The surface covered by this 71-residue minibinder combines an extended loop with neighboring helices, offering exposed backbone and hydrophobic side chains bordered by charges. It belongs to 2-amino-4-hydroxy-6-hydroxymethyldihydropteridine pyrophosphokinase from an Acidobacteriota bacterium. All structures and binding effects described here were computed, not measured.

Target sequence: MPTAQGAEGGGRKTERPIAVAFGSNLGDRREAILAAADEVSRILSEFQLSFLIETAPVGAGLENDPLYLNAAGVGRSTRSSRELLDAFLAIEQRHGRTRPRTNAPRTLDLDLILAGDEIVDEPGLRVPHPRFRERVFVLEPLATIAPDLIDPVTGKSIVELWRAIITAGR

Starting binder: MINIGFVLVYMRGVRVAESPGTSAERIARLERFIARAERAARRTGSSEQAKRGFRQELHNLLRLLRLKAEL

Modelled complex:
């Protein structure tokens, strides 16, 4: 219930960019990512999904060895990082993230990568994601949709992180 | 808000960028692909925000290809 006199008291939430990584290595991978991205687009405003990356098997004649299919997405939200994580877990559950036994395979992974300039380190919630800077399959698609988004931990843009990783892999 | 058609067109752009050739040839092919894709996108019923995002993605792809050519 904001008023002109009381609105300054911290009742306003600021939208900030949210970066998300998609991965699938089981079943119909493209369908899983596209369906999950559609659900995410109802959670994040102005949502954009990147191209999908598929890594071909190494060596001639190696077929029918599917690898991960990956994508990145960026949108905006005022929801807390905990709320976003919970929503993404619910999406994973609907896409067949089942645990009939420990280590059961998963059809879809959703990872919260960045939430504006937030740095959160709590049980079950690390933002920015602790390992995204080492993952070309996150950085490359993310660089095509949000090259100038800043990693608050390093102060580097996504495209700078991408350049660093592809240069190191030469 | 997602335009899956744009995503699929963008994936074709990635394949164009990776096709055989010199860096200059790849850049030129991608530039021609982008011009065609942008014209086609103007004719869709997508929102102006979605069309701007699609254009930005294509130009970011070209930017990355040019940066790779410098390495």

In the starting model, the binder's first helix lay against target S50, F51 and L52, while its third helix ran past target T144 and W162. Each step tested one replacement against the working design, meaning the best variant up to that point.

## Step 1: E70W

E70W was predicted to be very harmful. Binder E70, late in helix 3, had only grazed target R163, and with tryptophan the binder could not be placed reliably. An acid may suit that arginine even at a distance, or the large ring may have been hard to accommodate. Glutamate stayed.

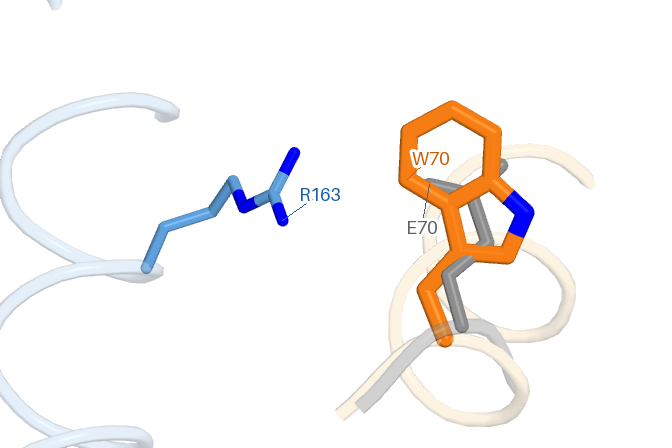
E70W overlaid on the earlier pose near target R163, with the old side chain in gray, the new one in orange and the target in blue. Each close-up shows one of several predicted models, with close polar atoms joined by dashes; a bond that most other predictions lack is treated as absent in the text.

## Step 2: E57L

The computed effect of E57L was neutral, so it was not adopted. Leucine rested against target I145 just as this helix 3 glutamate had, suggesting that the negative charge brought little net benefit. Binder R15 also lost its like-charge approach to target R30, with no evident gain.

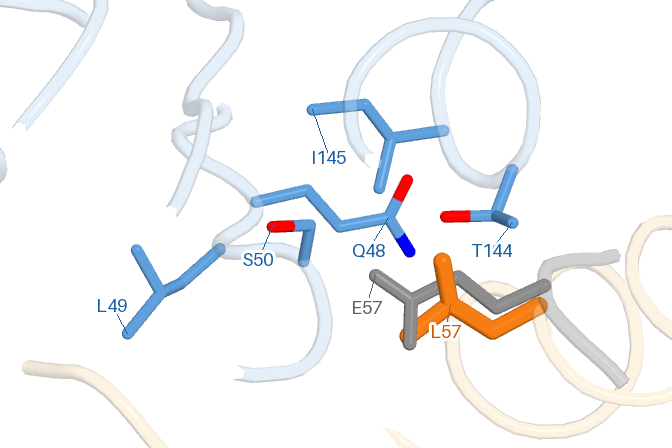
E57L with target Q48, L49, S50, T144 and I145.

## Step 3: V7D

V7D was computed to be unfavorable and was dropped. The valine, in binder helix 1, had lightly brushed target L49 and L52, and the variant gave no dependable binding geometry. A short, charged side chain probably paid too much to shed water beside those leucines.

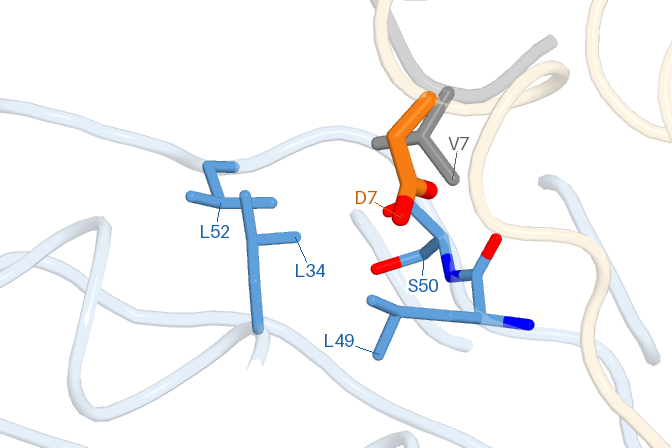
V7D superimposed on the earlier pose, with target L34, L49, S50 and L52.

## Step 4: N60G

N60G was predicted to be harmful. Binder N60 had hydrogen-bonded to the backbone of target T144 and leaned on T144 and P147, whereas the glycine variant's placement was uncertain. Glycine removes the side chain and also tends to loosen a helix, and either could explain the result. Asparagine was retained.

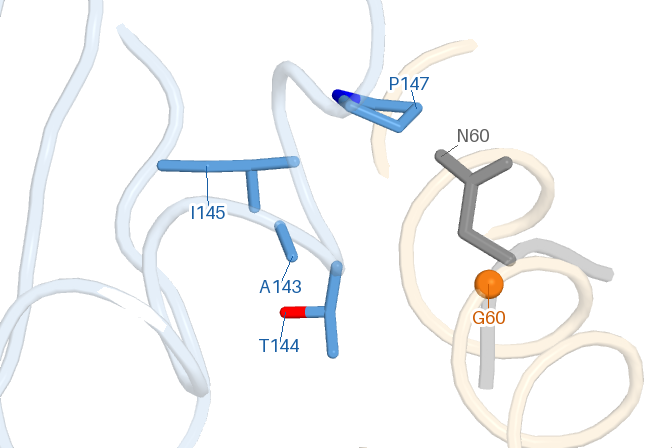
N60G overlaid on the earlier pose beside target A143, T144, I145 and P147.

## Step 5: L71E

L71E came out strongly unfavorable in the calculations and was rejected. The binder's terminal leucine had covered target I166, and no convincing complex emerged with glutamate. Even at the chain's end, this spot appeared to need a nonpolar side chain.

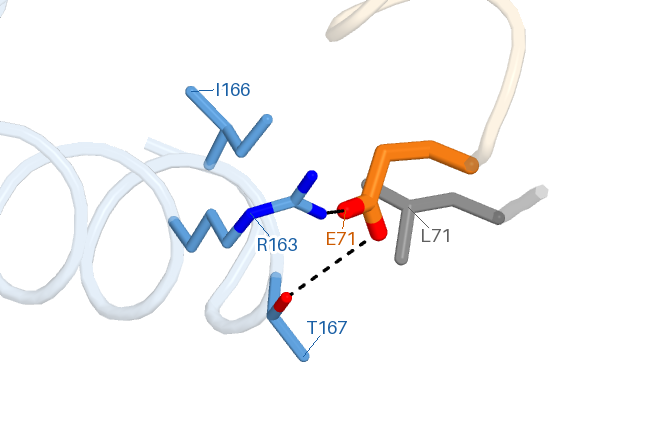
L71E near target R163, I166 and T167.

## Step 6: M11E

M11E was predicted to be helpful and entered the working design. In binder helix 1, methionine had touched target L52, while glutamate sat near the like-charged target E54, which does not explain a gain.

The benefit may have come from elsewhere. Binder V7, V9 and Y10 picked up packing against target L52, F51 and I53, respectively, and binder R15 no longer sat close to target R30. Against that, binder I2 lost contact with target A37 and F47.

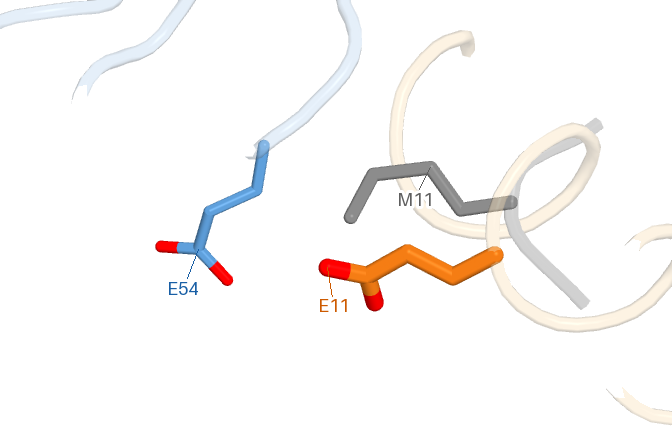
M11E beside target E54, with the old binder laid onto the new pose.

## Step 7: L58V

Though chemically conservative, L58V was computed to be very unfavorable. Binder L58 had reached from helix 3 to target F51, and the valine variant could not be positioned with confidence. Valine is shorter and less comfortable in a helix, so it may have fallen short of the ring or disturbed the fold. Leucine stayed.

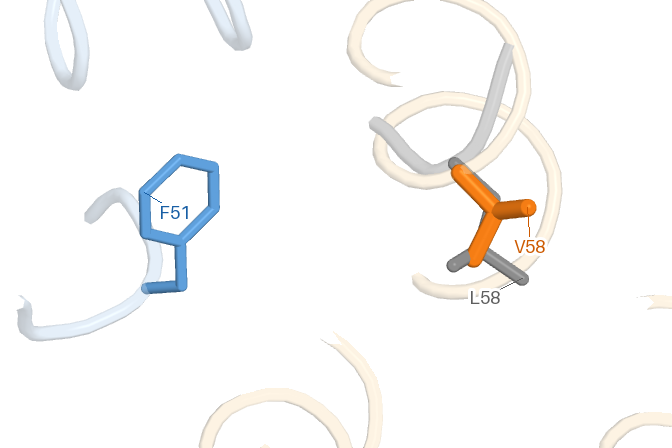
L58V with target F51.

## Step 8: K68E

The charge reversal K68E was predicted to be highly harmful and was discarded. Binder K68 in helix 3 had formed a salt bridge with target E140 while lying against W162. Glutamate left the binding mode unresolved, plausibly because it turned that attraction into repulsion.

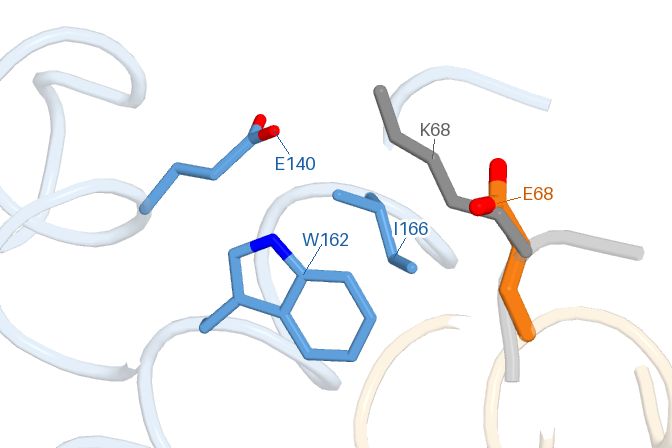
K68E with target E140, W162 and I166.

## Step 9: L64K

For L64K, the computed effect was strongly unfavorable. Binder L64 in helix 3 had nestled against target A143 and W162, and lysine yielded no trustworthy pose. Burying a charge in this hydrophobic patch was the likely cost, and the replacement was not kept.

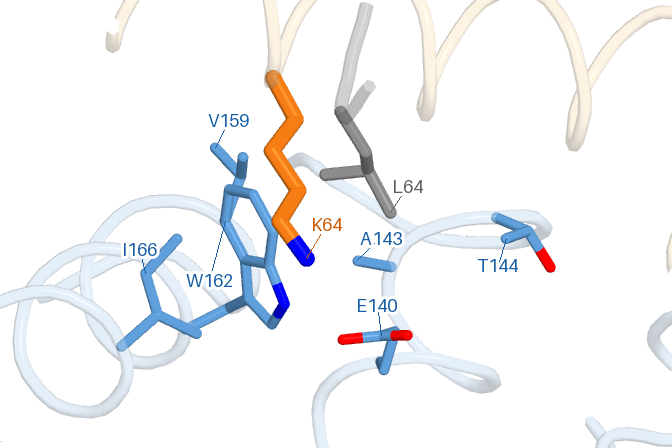
L64K superimposed on the earlier pose, with target E140, A143, T144, V159, W162 and I166.

## Step 10: L64V

L64V was also predicted to be very harmful, so leucine remained. Valine preserved the nonpolar character facing target A143 and W162, yet the complex was again uncertain. Together, the two replacements suggest that this position needed leucine's reach or helical preference as well as its hydrophobicity.

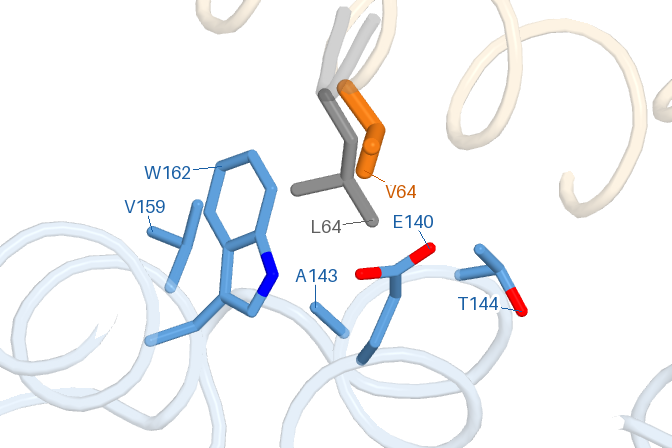
L64V with target E140, A143, T144, V159 and W162.

## Step 11: E57R

E57R was computed to be favorable and joined M11E in the working design. By then, binder E57 had been touching target S50, F51, T144 and I145, with hydrogen bonds to T144 and the F51 backbone. Arginine kept the I145 contact and bonded to the backbone of target L49, consistent with a long side chain that packs along its stem and donates hydrogen bonds at its tip.

The pose also shifted. Binder I2 gained packing against target A37 and D38 plus a backbone hydrogen bond to D38, while the helix 1 packing acquired in step 6 disappeared. The gain may therefore reflect the whole rearrangement.

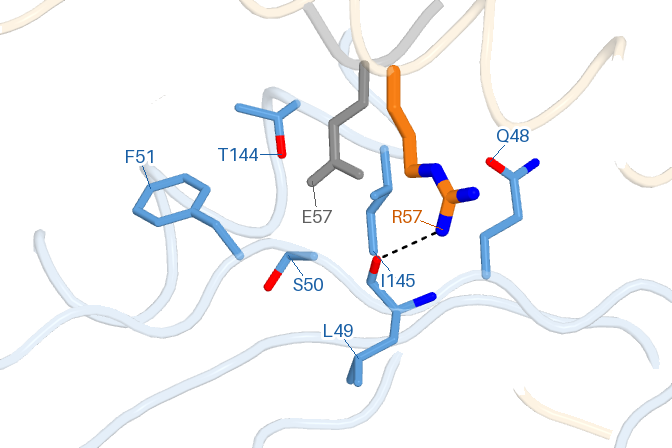
E57R among target Q48, L49, S50, F51, T144 and I145.

## Step 12: V7Q

V7Q was predicted to be very helpful and was carried forward. In the shifted pose, binder V7 had only skimmed target R30. Glutamine hydrogen-bonded to the backbone of target S50, and binder Y10 gained a bond to the backbone of target F51.

Compared with the aspartate tried earlier, glutamine is longer, uncharged and able to donate hydrogen bonds, which probably suited the exposed loop. The two were tested in different working designs, however.

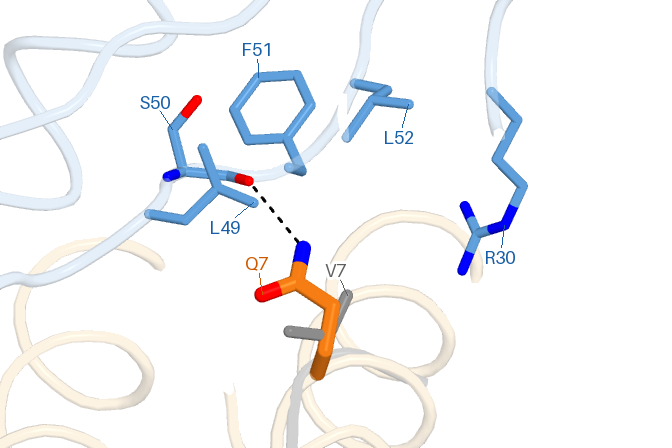
V7Q with target R30, L49, S50, F51 and L52.

## Step 13: M1V

M1V was predicted to be harmless but offered no advantage, so methionine stayed. Both residues used their backbone to hydrogen-bond to target S41, which may be why the side chain mattered little. At the binder's other end, L71 lost a backbone bond to target R170 without apparent cost.

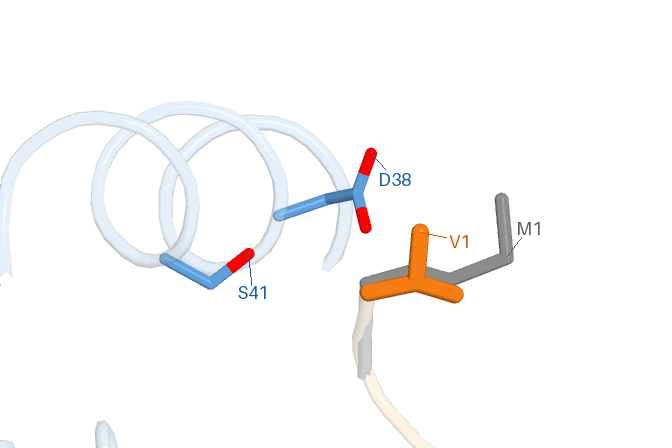
M1V near target D38 and S41.

## Step 14: V9S

The calculations found V9S essentially neutral, and it was not taken up. Neither valine nor serine at this helix 1 position held a lasting contact with the target, so there was presumably little to gain or lose.

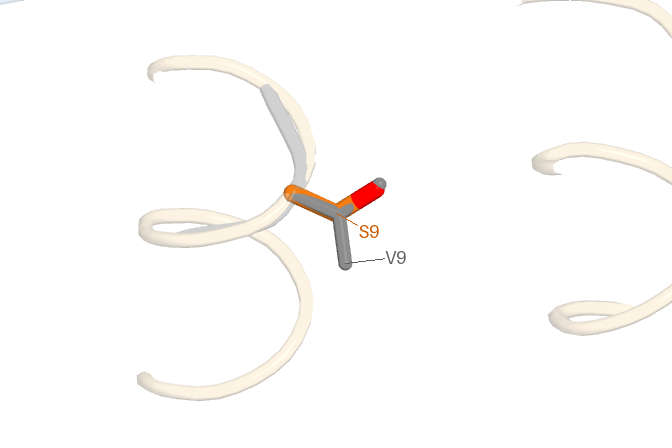
V9S, with no target residue close enough to be drawn.

## Step 15: R57T

R57T was computed to be unfavorable. Binder R57 had hydrogen-bonded to target Q48 and the L49 backbone while resting on I145. Threonine, probably too short for that role, made only glancing contact with Q48, T144 and I145.

Binder Y10 also lost its hydrogen bonds to target F51 and T144, and binder I2 lost its bond to target D38 while gaining contact with L49. Arginine was kept.

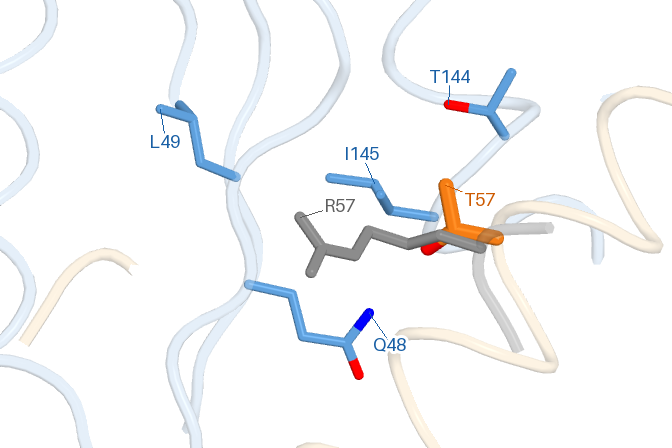
R57T with target Q48, L49, T144 and I145.

## Step 16: Y10R

Y10R was predicted to be severely harmful and was set aside. Binder Y10 had lain against target S50 and F51, hydrogen-bonding to T144 and the F51 backbone. Arginine replaced all this with a bond to the backbone of target L49. Binder I2 also disengaged from target D38, and binder E11 from F51. A flexible donor apparently could not stand in for a ring that both packs and positions a hydroxyl.

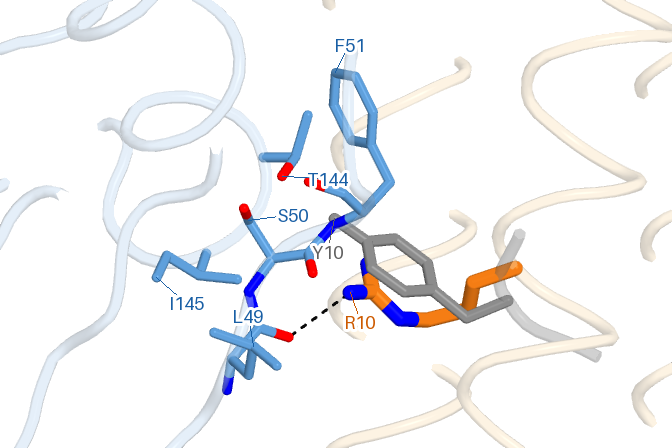
Y10R with target L49, S50, F51, T144 and I145.

## Step 17: V14M

The computed effect of V14M was unfavorable, and valine stayed. Both side chains reached target F51 from helix 1. With methionine, binder Q7 gained contact with target L49, but the hydrogen bonds from binder Y10 to the F51 backbone and from binder L71 to target R170 were lost. The longer side chain may have nudged the binder out of alignment.

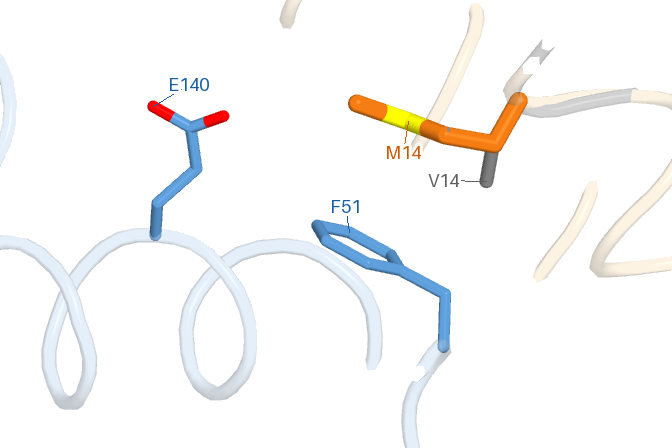
V14M near target F51 and E140.

## What the predictions favor

The best design in the series was V7Q/M11E/E57R, computed to be far more favorable than the start and modelled with a confident interface.

Final binder: MINIGFQLVYERGVRVAESPGTSAERIARLERFIARAERAARRTGSSEQAKRGFRQRLHNLLRLLRLKAEL

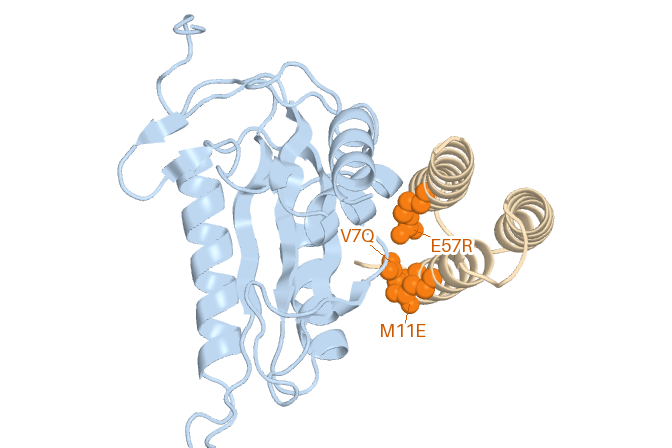
The whole final complex, with the target in pale blue, the binder in pale orange and the side chains that differ from the start as orange spheres.

Along the target loop from Q48 to F51, the predictions favor binder side chains that can hydrogen-bond to exposed backbone: glutamine at 7, tyrosine at 10 and arginine at 57. Near target F51, they prefer a compact valine at binder position 14 and leucine at 58. Glutamate is preferred to methionine at 11, and in the final model it touched F51 and formed a salt bridge with target R30.

Across the target's helices, the predictions favor binder leucines at 64 and 71 against target W162 and I166, with binder N60 bonding to the T144 backbone. Complementary charges border that patch, with binder K68 paired to target E140 and binder E70 to target R163 in the final model.

Binder positions 1 and 9 tolerated the replacements tried. The predictions argue against putting charges on the hydrophobic contacts at 64 and 71, placing an acid at 7 or 68, shortening the side chains at 57, 58, 60 or 64, adding bulk at 14 or 70, and giving up the tyrosine at 10.